# Tuning a nanobody against glucosamine-6-phosphate deaminase

The target is glucosamine-6-phosphate deaminase from Spiroplasma.

Target sequence: MTTFNLDEYVGLEPTHLQSYRYFMNEKLFDHLNIDKNHTYVPLGTGDYVAGAKEYDALIAKAGGIDLQLLGVGTNGHVGFNEPLADFNSLTGVVDLVETTIQANARFFASANEVPKQAVSMGIKSILNAKKIILIANGSNKAQAIKQLVEGEINNLWPCTALQMHQDVTVVVDKTAAGLLQSHGININ

Starting nanobody, numbered sequentially along the chain: EVQLVESGGGVVQPGGSLRLSCAASGFLVGDHTMYWYRQAAGIERELIAAIYRSGSTQYVDSVKGRFTISRDNSENTMYLQMNSLRAEDTGLYYCATILYDSRRGFVRYWGQGTLVTVSS

Predicted complex (target, then binder):
Amino acid sequence: MTTFNLDEYVGLEPTHLQSYRYFMNEKLFDHLNIDKNHTYVPLGTGDYVAGAKEYDALIAKAGGIDLQLLGVGTNGHVGFNEPLADFNSLTGVVDLVETTIQANARFFASANEVPKQAVSMGIKSILNAKKIILIANGSNKAQAIKQLVEGEINNLWPCTALQMHQDVTVVVDKTAAGLLQSHGININ
Amino acid sequence: EVQLVESGGGVVQPGGSLRLSCAASGFLVGDHTMYWYRQAAGIERELIAAIYRSGSTQYVDSVKGRFTISRDNSENTMYLQMNSLRAEDTGLYYCATILYDSRRGFVRYWGQGTLVTVSS
Repeated sequence: MTTFNLDEYVGLEPTHLQSYRYFMNEKLFDHLNIDKNHTYVPLGTGDYVAGAKEYDALIAKAGGIDLQLLGVGTNGHVGFNEPLADFNSLTGVVDLVETTIQANARFFASANEVPKQAVSMGIKSILNAKKIILIANGSNKAQAIKQLVEGEINNLWPCTALQMHQDVTVVVDKTAAGLLQSHGININ
Repeated sequence: EVQLVESGGGVVQPGGSLRLSCAASGFLVGDHTMYWYRQAAGIERELIAAIYRSGSTQYVDSVKGRFTISRDNSENTMYLQMNSLRAEDTGLYYCATILYDSRRGFVRYWGQGTLVTVSS
């Protein structure tokens, strides 16, 4: 089984307690019978700009992503593709929004240790997956889900790019669906 | 049962026109975003046009100004008027929408496609 994570903070070594590599090892990979040499997270240190470009090539060499699992932010972001993201973006370095920087600050000893950038799969990199499942729970997601399902495709709500994908499933609880006006389908 | 049935494809010379239809059943086209996709040989399906519940439309650059998406809610049918056709417009054309499925959530539904061939 080969896995590819969406993102990693710039400036954090893979062993840092706040890195996505550490989180994934701690919470998932260490508890599975998996070859960690086939678990990939974008590189956040060293030549991470070149590493970001190599990440897309590594995905392509592995035959692409068969299934991409996504969450969604309250503002419609996916990965670190924030409002106004370029829908043609590949994996690259992105600046974190101030609310994310502030939310992260409590996990670091000083303000200058708080990541300001991440390496994230871009919207195009995400859309290259064969199938996408987006999962959202809670009423704080309802506006983003309304935009995704019923809204116009536009980069003010990055999740709306998923309307362009040929095989997307959106799984929501009732509260996350609470602003949808869509009528159900008749099933038989 | 949800069904989407495309028609209107055919063989046409460059510069010609075709009008595709997408007849829908099991849901109302006016209540949902409706899409046209196309698939050229060896390429994944690509979105080319959308018509939103509001009636607003959106097109990819390669068809903007040449193609017009529209719908007739009384006939529960969506259309794609294709003008100034080019060889690169050759492919299978699919209509699609996103609908709720009680077992799977909101999923995309497809027609079977109608073939457009633009050849000299």

All structures and shifts in binding described here are computed predictions, untested by experiment.

## Trial 1: S56->R

Binder S56, in CDR2, hydrogen-bonds to target E152. With arginine, predicted binding is essentially unchanged, so the starting design remains the running best. R56 forms a salt bridge with E152, but the cost of desolvating and ordering a long side chain may cancel the gain.

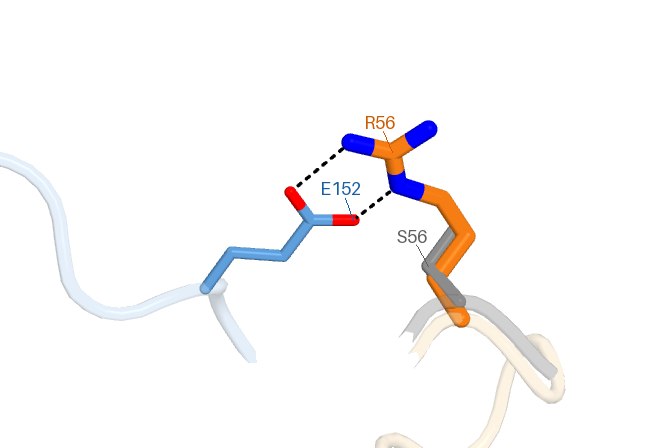
S56->R beside target E152, with the old side chain gray, the new one orange and the target blue. The close-ups each come from a single predicted structure, whose polar contacts are dashed; the text follows the consensus of the predictions, so the two can differ.

## Trial 2: D31->N/T33->I/I98->L

In CDR1, D31 hydrogen-bonds to target H183, and T33 grazes target V149, E150 and Q163. I98, in CDR3, has no lasting contact. The variant is predicted to bind much more tightly and becomes the running best.

N31 rests on H183 without the hydrogen bond, I33 packs against E150, and L98 brushes target V149, V168 and V170. Binder R53 gains a salt bridge to E150. A snugger fit around E150 is plausible, but no change can be credited alone.

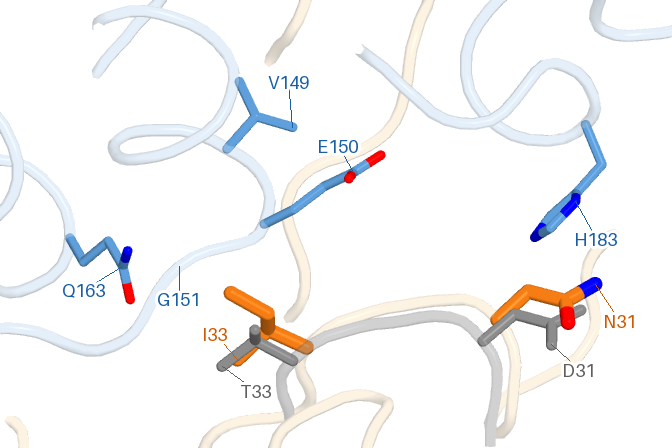
T33->I and D31->N with target V149, E150, Q163 and H183.

## Trial 3: N31->H/Y35->L/F106->L

Binder N31 touches target H183, and Y35 hydrogen-bonds to target Q163. F106, in CDR3, covers a hydrophobic patch of target V149, V170, V172, L180 and I185. Predicted binding is greatly reduced, and no reliable pose emerges. Removing two interface rings may cost too much packing.

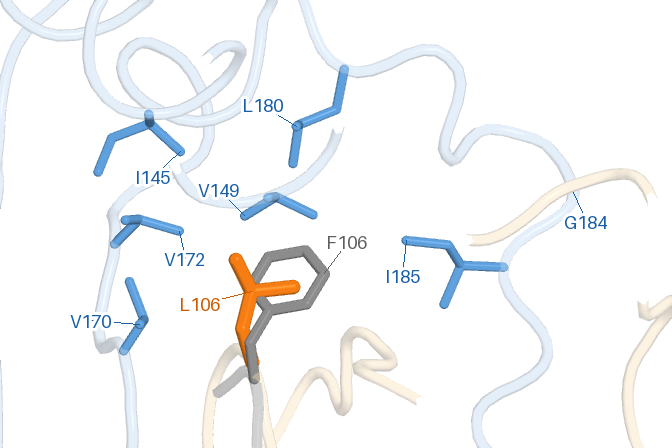
F106->L with target V149, V170, V172 and L180.

## Trial 4: I33->H/L98->M/F106->W

Binder I33 lies against target E150, while L98 skirts the patch that F106 covers. The combination is expected to hurt badly. H33 hydrogen-bonds to the target backbone at E150 and G151, but W106 loses target V172, L180 and I185, and M98 only brushes target V168. Tryptophan may fit the patch poorly, though the other changes could also be responsible.

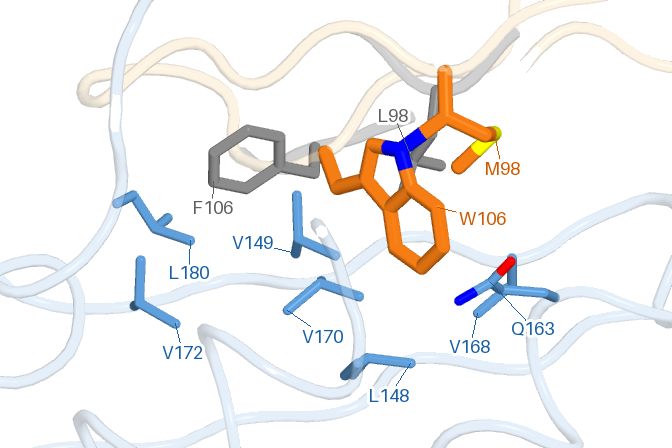
F106->W and L98->M with target V149, V168, V170 and L180.

## Trial 5: Y100->R

Binder Y100, in CDR3, leans on target I185 and I187. Arginine is predicted to be harmful. It only grazes target V172 and I187, and binder F106 loses I185. A flexible, charged side chain probably suits these nonpolar neighbors less well than a ring.

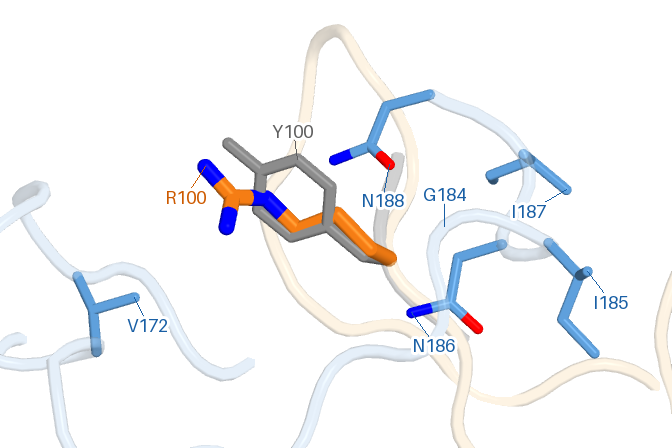
Y100->R with target V172, I185 and I187.

## Trial 6: N31->L

Binder N31 sits against target H183. Leucine leaves predicted binding about the same and is not kept. L31 scarcely reaches H183, and binder R53 loses its salt bridge to target E150, suggesting that neither contact is decisive.

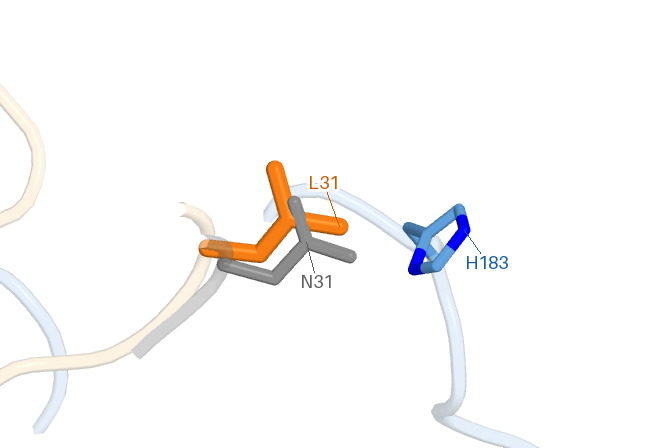
N31->L beside target H183.

## Trial 7: Y35->H/Y100->N/R108->T

Binder Y35 hydrogen-bonds to target Q163, Y100 contacts target I185 and I187, and R108, in CDR3, hydrogen-bonds to the target backbone at Q163 and H165. This variant is predicted to bind more weakly. H35 still touches Q163 but loses the hydrogen bond, while N100 and T108 make only glancing contacts. The shorter side chains probably lack the necessary reach.

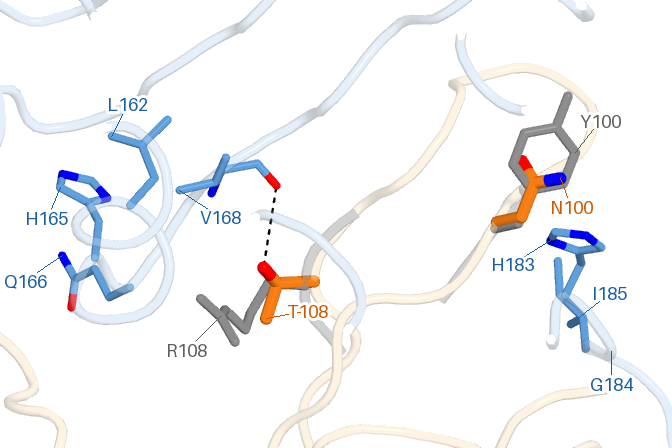
R108->T and Y100->N with target H165, Q166, V168 and I185.

## Trial 8: F106->I

Besides covering the hydrophobic patch, binder F106 makes a backbone-to-backbone hydrogen bond with target V170. Isoleucine is predicted to be harmless, but the running best stands. I106 keeps that bond and packs against target V149, V170 and L180, so an aliphatic side chain apparently can do much of the ring's work.

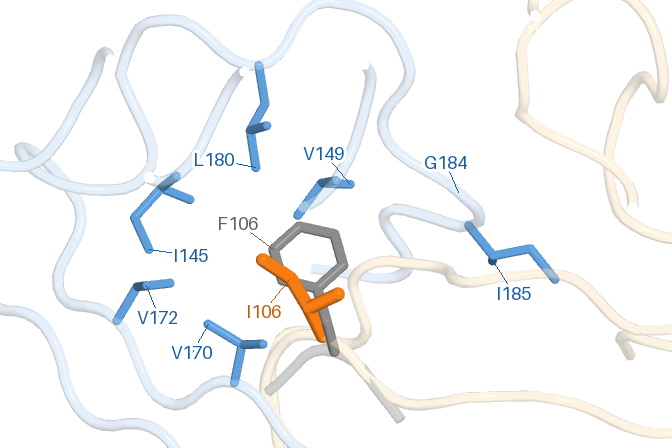
F106->I with target V149, V170, V172 and L180.

## Trial 9: I33->R

Binder I33 packs against target E150, at the end of a helix. Arginine sharply reduces predicted binding, and the complex cannot be modelled with confidence. Although its charge complements E150, arginine may be too long for this space.

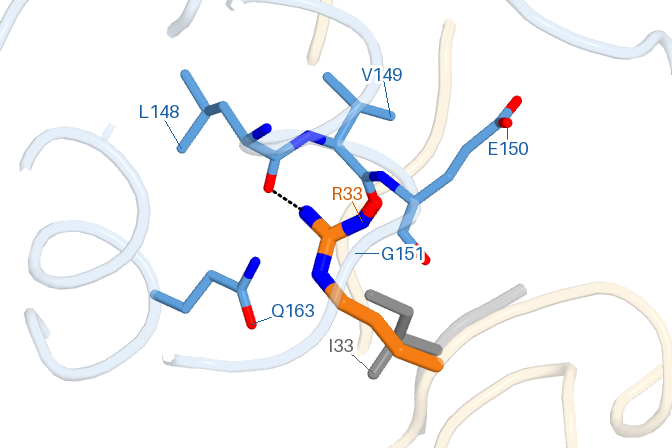
I33->R with target V149, E150, G151 and Q163.

## Trial 10: F106->Y

Binder F106 contacts target V149, V170, V172, L180 and I185. With tyrosine, predicted binding is improved, and the change joins the running best.

Y106 keeps most of that packing and the backbone bond to V170, while adding a hydrogen bond to target H183. Binder Y100 now lies against target H183 and G184, and N31 gains a backbone hydrogen bond to target S182. The hydroxyl probably helps secure this target loop while the ring still covers the patch.

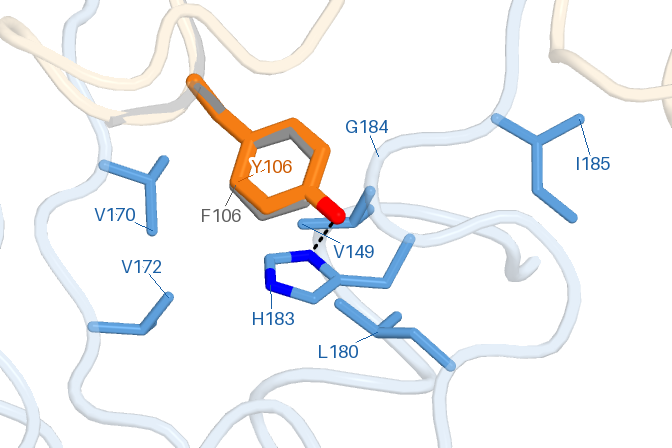
F106->Y with target V149, V170, V172, L180 and H183.

## Trial 11: R108->L

Binder R108 hydrogen-bonds to the target backbone at Q163 and H165. Leucine is expected to hurt. It packs against target Q166 and V168, and contacts appear elsewhere, but these apparently do not make up for the hydrogen bonds that a nonpolar side chain cannot donate.

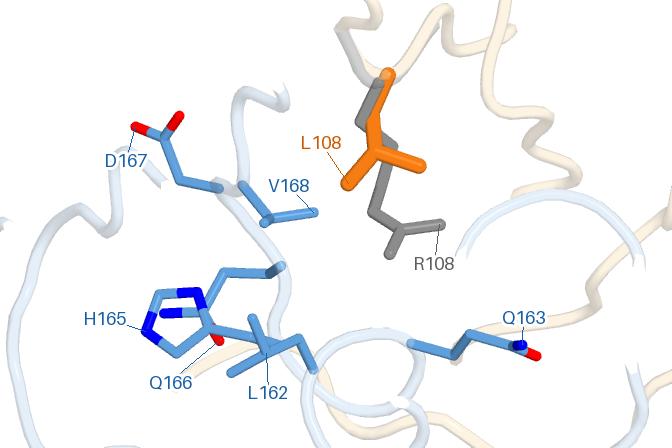
R108->L with target Q163, H165, Q166 and V168.

## Trial 12: Q58->E/Y100->L/Y106->F

Binder Q58, in CDR2, hydrogen-bonds to the backbone of target I153. Y100 rests on target H183 and G184, and Y106 hydrogen-bonds to H183. Together the changes greatly reduce predicted binding. E58 hardly reaches I153, L100 shifts to target I185, and F106 lacks the bond to H183. Several losses probably add up; glutamate, for instance, cannot donate a hydrogen bond as glutamine can.

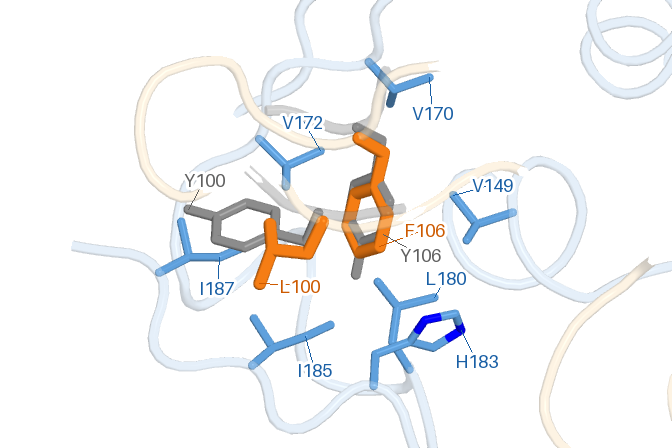
Y106->F and Y100->L with target V149, L180, H183 and I185.

## Trial 13: Y100->I

The ring of binder Y100 lies against target H183 and G184. The isoleucine variant is predicted to bind far more weakly. I100 touches the same residues, so its own contacts do not explain the drop. Binder Y106 loses its hydrogen bond to H183, hinting that the branched side chain disturbs the local fit.

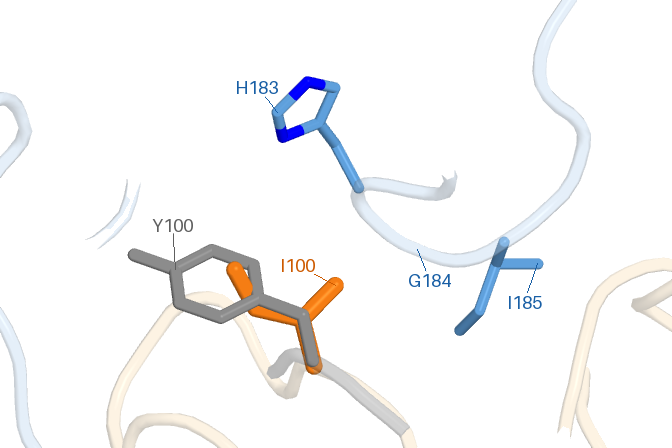
Y100->I with target H183, G184 and I185.

## Trial 14: F27->M/Y100->N/Y106->M

Binder F27, in CDR1, brushes target N186 and I187, while Y100 and Y106 both meet target H183. These changes are predicted to be very harmful. M27 has no stable contact, and N100 hydrogen-bonds to the backbone of N186. M106 keeps its backbone bond but loses target V172, L180 and H183. Losing both rings around H183 is a likely cause, though no change is isolated.

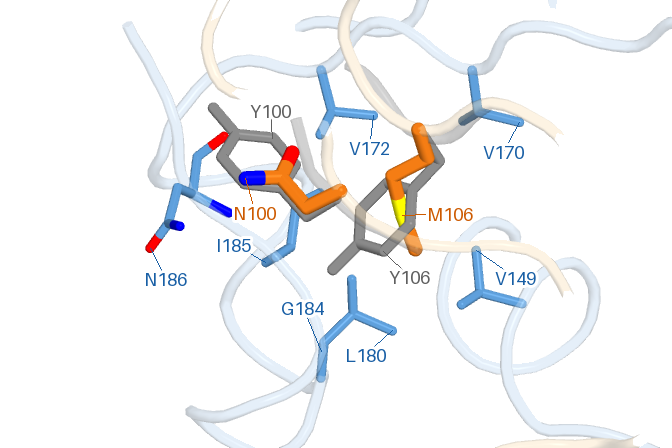
Y106->M and Y100->N with target V149, V170, I185 and N186.

## Trial 15: Y100->H

Binder Y100 contacts H183 and G184, near the target's C-terminus. Predicted binding is about unchanged with histidine, and the running best keeps tyrosine. H100 still packs against H183. Set beside the arginine and isoleucine results, this suggests that a flat aromatic ring is what matters here.

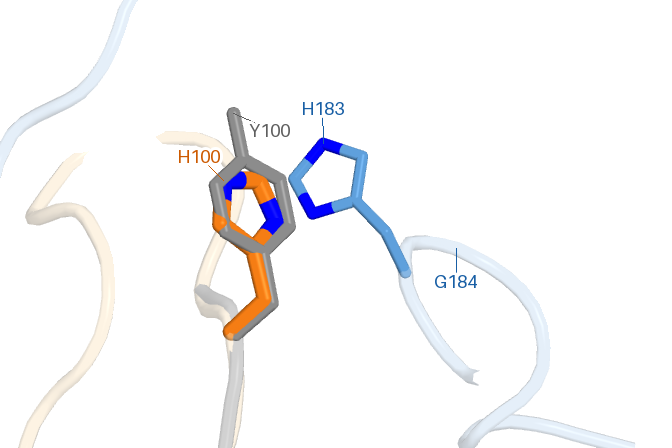
Y100->H with target H183 and G184.

## Trial 16: Y52->D

Binder Y52, in CDR2, lies across target G151 and E152 and hydrogen-bonds to the backbone of target I153. Aspartate is expected to hurt severely, and no dependable pose results. It probably sacrifices both packing and reach while placing negative charge near target E150 and E152.

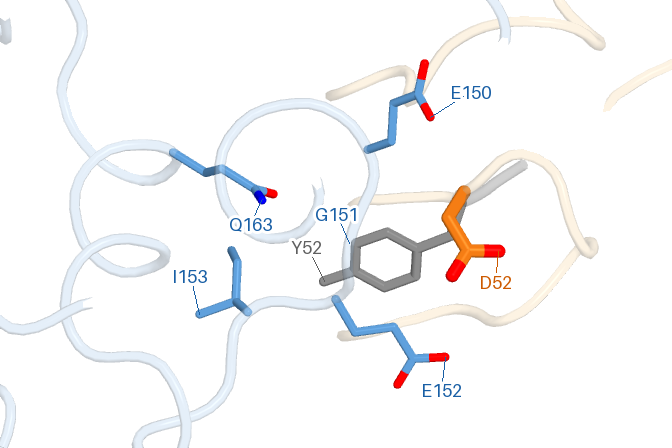
Y52->D laid onto the earlier design's pose, with target E150, G151, E152 and I153.

## Trial 17: Y52->E/R53->L/R108->E

Binder Y52 and R108 both hydrogen-bond to the target backbone. Binder R53 touches target E150 and hydrogen-bonds to target Q181 and S182. Predicted binding falls steeply, leaving the binder's placement uncertain. Lost hydrogen-bond donors and added negative charge are plausible causes that cannot be separated here.

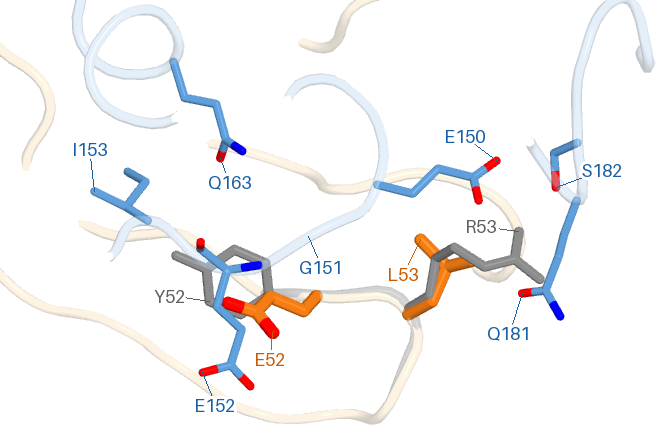
R53->L and Y52->E laid onto the earlier design's pose, with target E150, E152, Q181 and S182.

## Trial 18: Y35->A/Y100->D/Y106->E

These three binder tyrosines meet target Q163, the target's H183 loop and its hydrophobic patch, respectively. The variant is predicted to bind much more weakly and has no trustworthy pose. Stripping away the rings probably removes important packing, and a carboxylate would be costly to bury among valines.

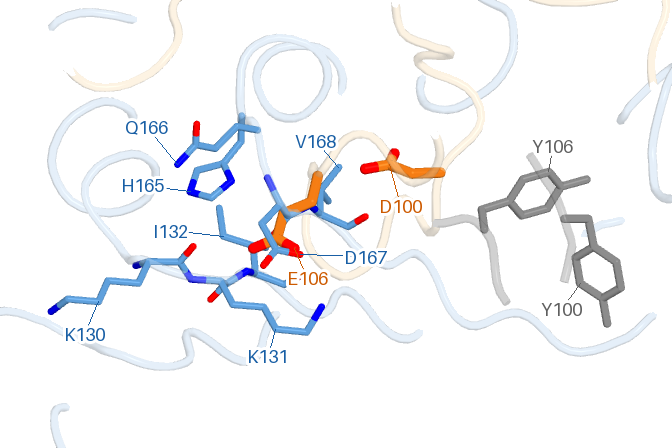
Y106->E and Y100->D with target K130, K131, H165, Q166 and D167.

## What this target wants from a binder

The best design overall comes from trial 10 and carries D31->N/T33->I/I98->L/F106->Y. It is predicted to bind much more tightly than the start, with a confidently modelled interface.

Final sequence: EVQLVESGGGVVQPGGSLRLSCAASGFLVGNHIMYWYRQAAGIERELIAAIYRSGSTQYVDSVKGRFTISRDNSENTMYLQMNSLRAEDTGLYYCATLLYDSRRGYVRYWGQGTLVTVSS

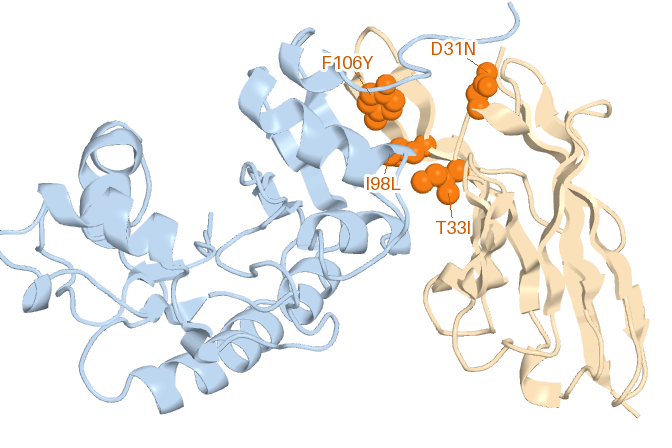
The final complex, with the target pale blue, the binder pale orange and the side chains that differ from the start as orange spheres.

In CDR3, the predictions favor tyrosine at 106, covering target V149, V170, V172 and L180 while hydrogen-bonding to target H183. Phenylalanine and isoleucine are workable second choices. They also favor a ring at 100, either tyrosine or histidine, and arginine at 108 to reach the target backbone.

In CDR1 and CDR2, they favor keeping Y52 across target G151 and E152. Isoleucine at 33 and the hydrogen-bonding Y35, R53 and Q58 also appear useful, though that evidence comes mostly from combined changes. Binder positions 31 and 56 look more tolerant.

The predictions argue against arginine at 33 or 100, isoleucine at 100, aspartate at 52, and trading the hydrogen bonds of R108 for nonpolar packing.